Reading an Edge Strand: Substitutions in a Small Binder for Surface Antigen D15

The target is surface antigen (D15) from Rhodopirellula sallentina, possibly only one domain of the full protein. The binder is a 65-residue miniprotein. Every structure and outcome here is computed, not measured, and the predictions may be wrong.

Target sequence: MRYERADIIRDDWMLTSRFNGQVSSERLLFSETLGLGGFDTIRGTDSRAYNADHGWIANFEFGPKTYRCGTLQEPQTLRAYGFVDMGNGYVDQPQPGEDAYTFALSTGVGLRYQMSDRLIARFDYGFGIEDIDAAERSDRAHLGLTWIPGRRL

Starting binder sequence: HPHDLEHELIDVTIDVKIGKDDDIAEKILEGKRRSDEVMEEAERRGIRNVRIRVRFEFDIPPPGR

The predicted pose of the binder on its target:
């Protein structure tokens, strides 16, 4: 199950909330598991550091509402935000040496800059508070570039 | 449901992960090829409302790992 929303608070601020949840009565195949870790789940951690049969992931981003710049013909937008990512995972019938349960919590800051109607840059810097994979703290930079091809390409 | 249209926009995201040892140009071309394949399949199926997003994600591992 998946849920996403964006709220404008006091006319100047934006809160984005995202939730993904999964339950299963049996151990799942790897491709069917809920993956905790990575760019879209728990920022600051390795991609799919934990794969759960049951669990949830929640992502919150908070910052000023979208700043618009550029021209009417070539609009550009900028969003700056802080974020909190958290997740909880559980596997049925864990194998020897496998963690039956994990909890992940991370926080950080990010930027999304729309350079044109077809090109968006994203930078997130995440800091793990409760890391999935290791006894020590971790942090990680995530850089993404999204291209939206159109008929003009 | 009451806000749905019969012909909703199909939004497709293509994720291309680029690691430190990958050839960036080759990965960009992979993204373009996969985008073209989606468009070709949409044409074969008669689907006219498709938007494609090709997202390149740079995977920068911690030092010494």
């Amino acid at each position: 199950m998946r849920y996403e929303r964006a709220d404008i608070i006091r006319d100047d601020w934006m809160l984005t909330s995202r939730f993904n949840g999964q339950v299963s009565s049996e151990r799942l195949l790897f491709s069917e598991t809920l993956g905790l870790g990575g760019f879209d789940t728990i920022r600051g951690t390795d991609s799919r550091a934990y794969n759960a049969d049951h669990g949830w992931i929640a992502n919150f981003e908070f910052g000023p509402k979208t700043y618009r710049c550029g021209t009417l013909q070539e609009p550009q937008t900028l969003r700056a935000y802080g974020f909190v990512d958290m997740g909880n995972g559980y596997v049925d019938q864990p194998q020897p040496g496998e963690d039956a349960y994990t909890f992940a919590l991370s926080t950080g800051v990010g930027l999304r800059y729309q350079m044109s109607d077809r090109l968006i840059a994203r930078f997130d810097y995440g800091f793990g508070i409760e890391d999935i994979d290791a006894a020590e703290r971790s942090d990680r930079a995530h850089l993404g570039l999204t291209w939206i091809p159109g008929r003009r390409l | 449901h009451p806000h749905d249209l019969e012909h909703e926009l199909i939004d497709v995201t293509i994720d291309v992960k680029i690691g430190k040892d990958d050839d960036i140009a080759e990965k960009i071309l992979e993204g373009k090829r996969r985008s073209d394949e989606v468009m070709e399949e949409a044409e074969r199926r008669g689907i006219r409302n498709v938007r494609i997003r090709v997202r390149f994600e740079f995977d920068i591992p911690p030092p010494g790992r």

The starting design meets the target mainly through its second strand, residues 51 to 59. This strand runs alongside the target strand that spans His142 to Ile148, and the two are joined by backbone hydrogen bonds: binder Val54 with target Trp147, Phe56 with Leu145, and Phe58 with Leu143. Around that ladder, binder Arg55 forms a salt bridge with target Asp40, and binder Asp59 forms one with target Arg140. One feature looks awkward: binder Glu57 rests against target Phe39 but sits close to Asp40, which is also negative.

Each step below tries one substitution on the reference, meaning the best design so far. A substitution is carried forward only if it scores above that reference.

1. Val54 lies in the middle of the binder's second strand. Can it take one more carbon, Val54→Ile? Result: predicted binding is reduced, and the reference stays as it was. Val54 bonds through its backbone to target Trp147, and its side chain touches Trp147 and Pro149. For the isoleucine the model offers no trustworthy placement, so its contacts can't be read. One possible reason is that the spot is already filled and has little room for a larger side chain.

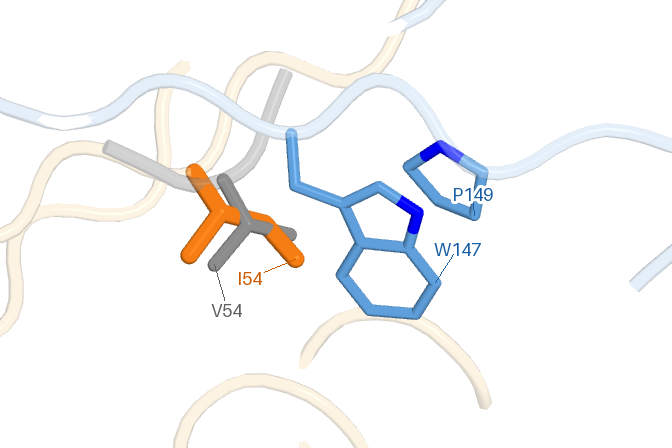
Val54→Ile laid onto the earlier design's pose, with the old side chain gray, the new one orange, and target residues Trp147 and Pro149 blue. Throughout, dashed lines are the polar contacts of just the one model drawn; the text follows the consensus of the predictions, so the two can differ.

2. Ile60 sits at the far end of the same strand. Does an aromatic ring with a hydroxyl group do more there, Ile60→Tyr? Result: predicted binding is essentially unchanged, so the substitution is not kept. The isoleucine makes only slight contact with target Arg140. The tyrosine grazes Arg140 and Ala141 and settles no more firmly, which fits the flat outcome.

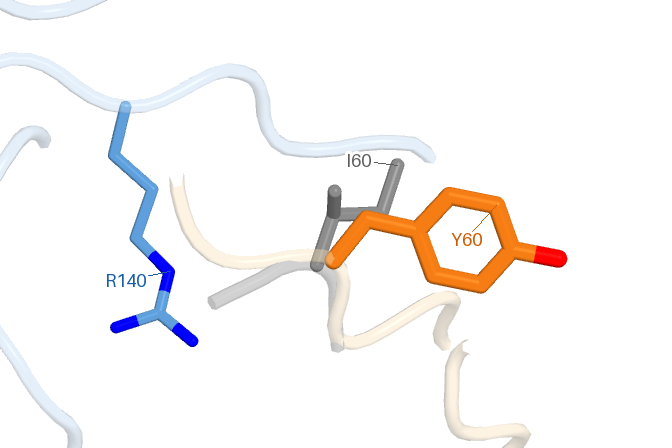
Ile60→Tyr, shown with target residue Arg140.

3. Phe58 is two residues back along the strand. What if this greasy ring becomes a long, positively charged chain, Phe58→Arg? Result: the calculation favors it, and Arg58 joins the reference. The backbone bond to target Leu143 survives, while the phenylalanine's side-chain contact with Leu143 is gone. Elsewhere, binder Lys32 now rests against Trp147, Asp59 hydrogen-bonds to His142, and Ile60 gains a backbone bond with Ala141. These gains may account for the improvement, but the contacts don't show why arginine brings them about.

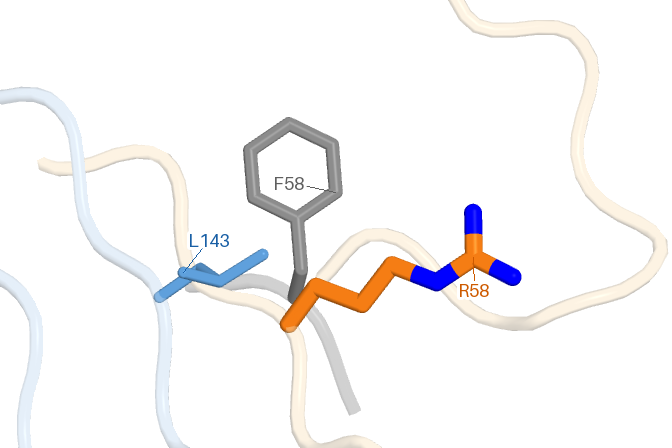
Phe58→Arg, shown with target residue Leu143.

4. Next door is Glu57, the acidic residue near target Asp40. What does reversing its charge do, Glu57→Arg? Result: the new design scores above the reference, and Arg57 is carried forward. Both side chains lie against target Phe39, so that contact is preserved. What disappears is the crowding of two negative charges, glutamate beside Asp40. Relief from that repulsion is the likely reason for the gain.

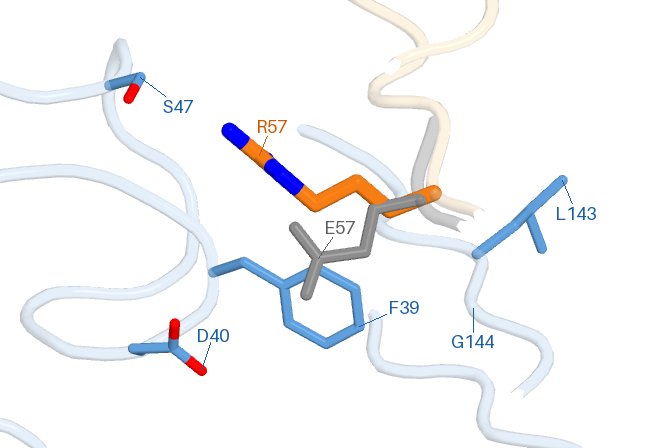
Glu57→Arg, shown with target residues Phe39, Asp40, Ser47, Leu143 and Gly144.

5. Pro62 is in the loop after the strand. Would a flexible, branched side chain serve better, Pro62→Ile? Result: there is no real change in the prediction, and proline stays. The proline touches target Asp139. The isoleucine keeps that contact, adds Tyr125, and gains a backbone hydrogen bond with Asp139. Meanwhile three contacts vanish elsewhere: binder Arg53 with Ile148, Asp59 with Arg140, and Ile60 with Leu143. Gains and losses may roughly cancel.

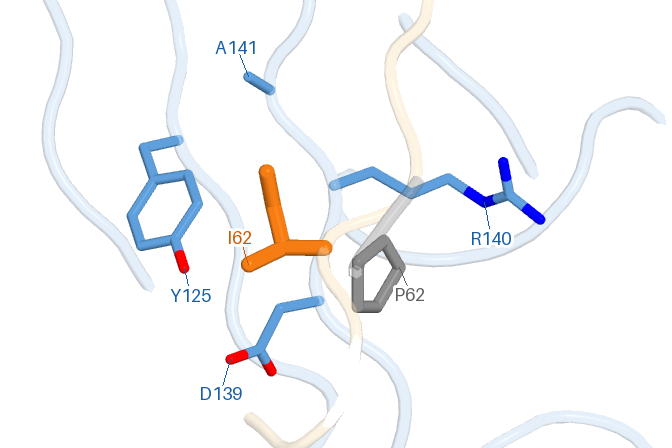
Pro62→Ile, shown with target residues Tyr125, Asp139, Arg140 and Ala141.

6. Phe56 is at the center of the pairing strand. Can a smaller, branched residue that suits strands replace it, Phe56→Val? Result: the calculation disfavors it, and the reference is kept. The backbone bond to target Leu145 is intact, and the valine even touches Trp147, as does binder Ile28, while Arg55 reaches Thr146. The listed contacts therefore don't explain the drop. The loss of a large aromatic side chain is a plausible cause, but only an inference.

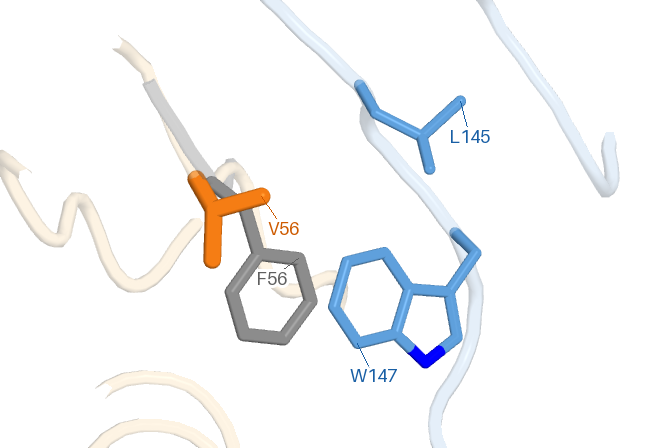
Phe56→Val, shown with target residues Leu145 and Trp147.

7. Pro61 opens the loop, close to target Arg140. Does placing a negative charge there help, Pro61→Glu? Result: it scores level with the reference and is not adopted. Proline has only a light brush with Arg140, whereas glutamate forms a salt bridge with it. The pairing of opposite charges makes sense, yet it earns nothing in the prediction, perhaps because an exposed salt bridge often adds little.

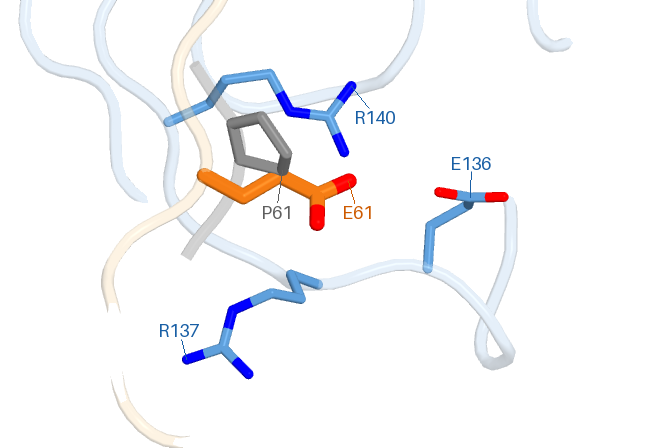
Pro61→Glu, shown with target residues Glu136, Arg137 and Arg140.

8. Back at position 56, is a longer aliphatic chain a better stand-in for the ring, Phe56→Leu? Result: this too falls below the reference, which does not change. The contacts echo those of valine: the backbone bond to Leu145 holds, leucine and binder Ile28 both touch Trp147, and Arg55 touches Thr146. Again extra contact comes with a poorer prediction, and the contacts don't say why.

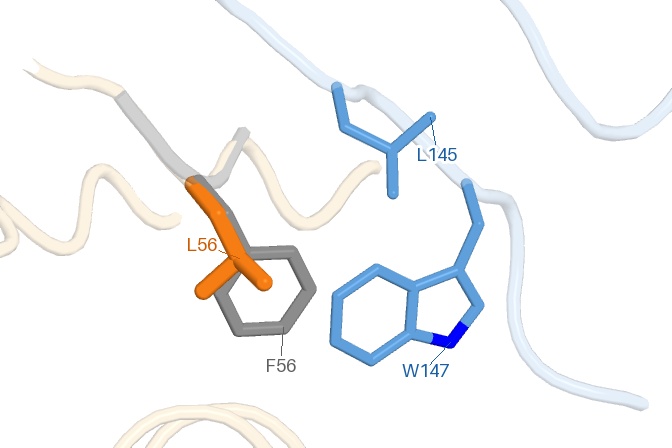
Phe56→Leu, shown with target residues Leu145 and Trp147.

9. Lys17 is on the binder's first strand, away from the main pairing strand. What does a large aromatic side chain do there, Lys17→Trp? Result: predicted binding is improved, and Trp17 enters the reference. The lysine had no steady contact with the target, while the tryptophan lies against Phe39. Binder Arg57 now forms a salt bridge with Asp40, though it also comes near the like-charged Arg122, and Arg55 reaches Thr146. Contact between two aromatic residues is a reasonable explanation for at least part of the gain.

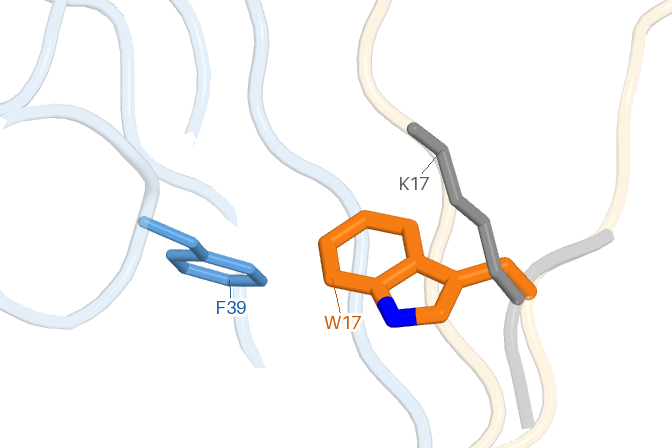
Lys17→Trp, shown with target residue Phe39.

10. With Trp17 in place, does position 57 still need its positive charge, or can the original acid return, Arg57→Glu? Result: the variant scores far below the reference, and arginine stays. The arginine touches Phe39 and forms a salt bridge with Asp40. Glutamate loses both and puts a negative charge back beside Asp40. Attraction has probably been exchanged for repulsion, in line with the gain seen when the opposite swap was made.

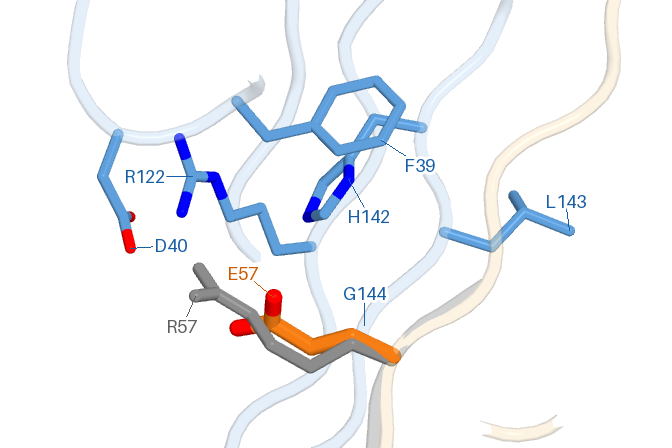
Arg57→Glu, shown with target residues Phe39, Asp40, Arg122, His142, Leu143 and Gly144.

11. Can position 56 accept a charged chain, Phe56→Lys? Result: the calculation strongly disfavors it, and phenylalanine remains. The reference has its backbone bond to Leu145 here, but the model can't place the lysine variant reliably, so there are no contacts to compare. A likely reason is that this central spot suits a hydrophobic side chain better than a charged one.

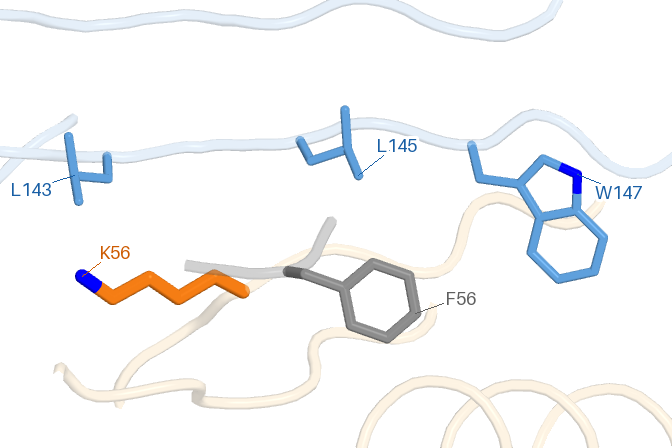
Phe56→Lys laid onto the earlier design's pose, shown with target residues Leu143, Leu145 and Trp147.

12. Ser35 is on the binder's first helix, near target Pro149. Would a big aromatic residue capture more surface, Ser35→Trp? Result: predicted binding is greatly reduced, and serine is retained. The serine makes little more than passing contact with Pro149. The tryptophan lies against both Pro149 and Leu153, but binder Val54 loses its own contact with Pro149. The added bulk may disturb the neighboring strand, though that one lost contact hardly seems enough for so large a drop.

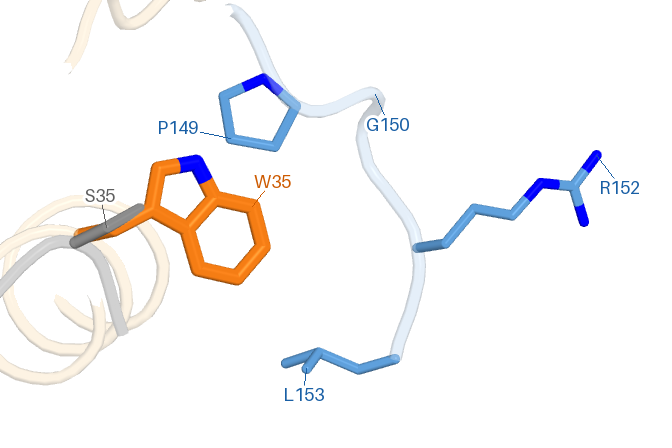
Ser35→Trp, shown with target residues Pro149, Gly150, Arg152 and Leu153.

13. Does position 57 need charge, or would an aromatic ring facing target Phe39 be enough, Arg57→Tyr? Result: the variant ranks below the reference, so arginine holds its place. Tyrosine keeps the contact with Phe39 but can't replace the salt bridge with Asp40. Binder Asp59 picks up a salt bridge with Arg140, which doesn't make up the difference. The missing positive charge is the likeliest cause.

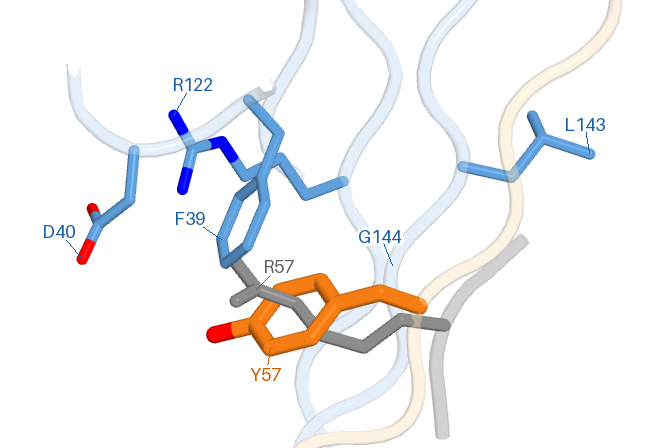
Arg57→Tyr, shown with target residues Phe39, Asp40, Arg122, Leu143 and Gly144.

14. Asp59 is near the end of the pairing strand. What if its small acidic side chain becomes a ring, Asp59→Phe? Result: the prediction is much poorer, and the aspartate is kept. Both residues lie against target Arg140 and His142, but only the aspartate hydrogen-bonds to His142. Phenylalanine also has no negative charge to offer the positive Arg140, so lost polarity probably matters more here than added surface.

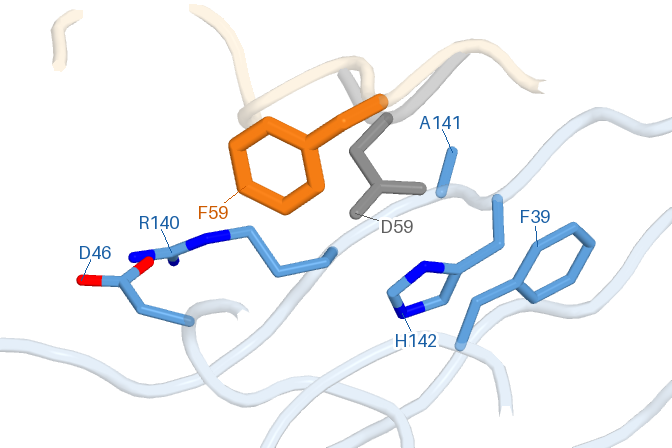
Asp59→Phe, shown with target residues Phe39, Asp46, Arg140, Ala141 and His142.

15. Position 58 now holds arginine. Would a short side chain of the opposite charge do as well, Arg58→Asp? Result: it scores far below the reference, and Arg58 stays. The arginine strand bonds through its backbone to Leu143, but the aspartate variant has no dependable modeled position, so its contacts are unknown. The contrast suggests that a negative charge is unwelcome here, although the shorter side chain could also play a part.

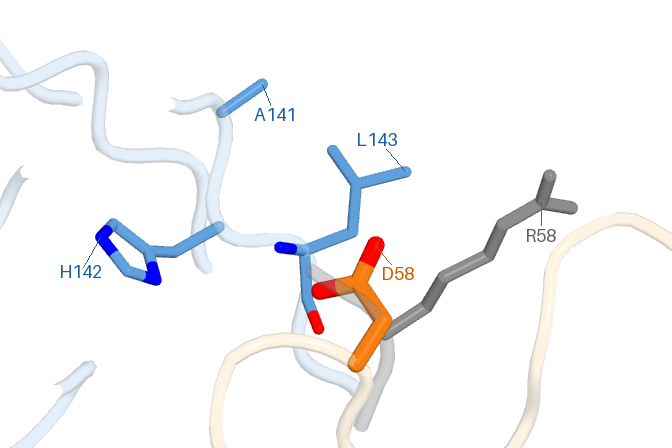
Arg58→Asp laid onto the earlier design's pose, shown with target residues Ala141, His142 and Leu143.

16. Can a neutral polar side chain do something useful at the start of the loop, Pro61→Gln? Result: predicted binding is about the same, and proline is kept. Proline only skims Asp139 and Arg140. Glutamine forms a hydrogen bond to Arg140, and binder Met39 now touches Arg152. As with glutamate at this position, a new polar contact with Arg140 brings no predicted benefit.

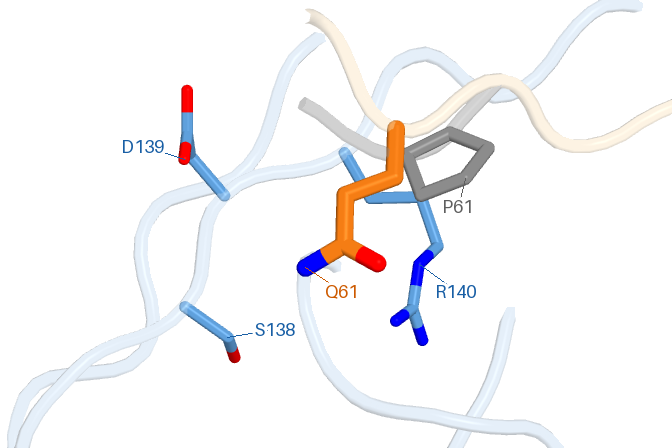
Pro61→Gln, shown with target residues Ser138, Asp139 and Arg140.

17. One more shape for position 56: does a long, flexible hydrophobic chain work, Phe56→Met? Result: the calculation disfavors it, and the reference stands. Methionine keeps the backbone bond to Leu145 and touches Trp147, but binder Arg51 loses its contact with Ile148, and Ile52 loses Pro149. Those losses may contribute, though they weren't seen with valine or leucine and so can't be the general explanation.

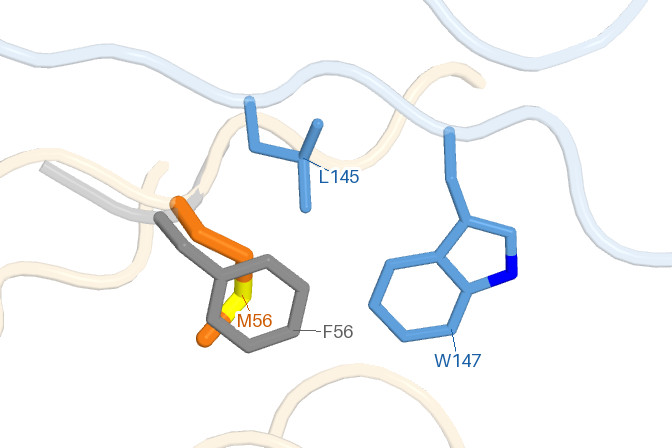
Phe56→Met, shown with target residues Leu145 and Trp147.

The overall best design is therefore the start with three substitutions, Lys17→Trp + Glu57→Arg + Phe58→Arg. It is predicted to bind far better than the starting design.

Final binder sequence: HPHDLEHELIDVTIDVWIGKDDDIAEKILEGKRRSDEVMEEAERRGIRNVRIRVRFRRDIPPPGR

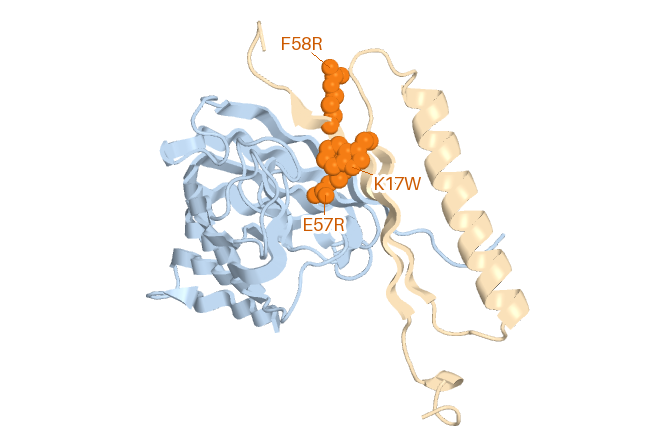
The whole final complex, with the target pale blue, the binder pale orange, and the side chains that differ from the start as orange spheres.

What does this target want from a binder? The predictions favor a strand that pairs with the target's His142 to Ile148 strand through the backbones of binder residues 54, 56, 58 and 60. Within it, position 54 favors valine over the bulkier isoleucine. Position 56 favors phenylalanine over valine, leucine, methionine and, most clearly, lysine, even though the contacts don't reveal what the ring contributes.

Charge matters most beside target Asp40. Position 57 favors arginine, which can contact Phe39 and pair with Asp40; tyrosine manages only the first, and glutamate invites repulsion. Position 58 also favors arginine, over both phenylalanine and aspartate, for reasons that are less clear. Position 59 favors aspartate, which suits His142 and Arg140 better than phenylalanine does.

Away from that strand, a tryptophan at position 17 is favored for its reach to Phe39, but bulk isn't welcome everywhere: the same residue at position 35 is strongly disfavored. Positions 60, 61 and 62 tolerate the changes tried without clear gain. The predictions therefore advise against negative charge at 57 or 58, against replacing the ring at 56, and against assuming that one more contact means better binding.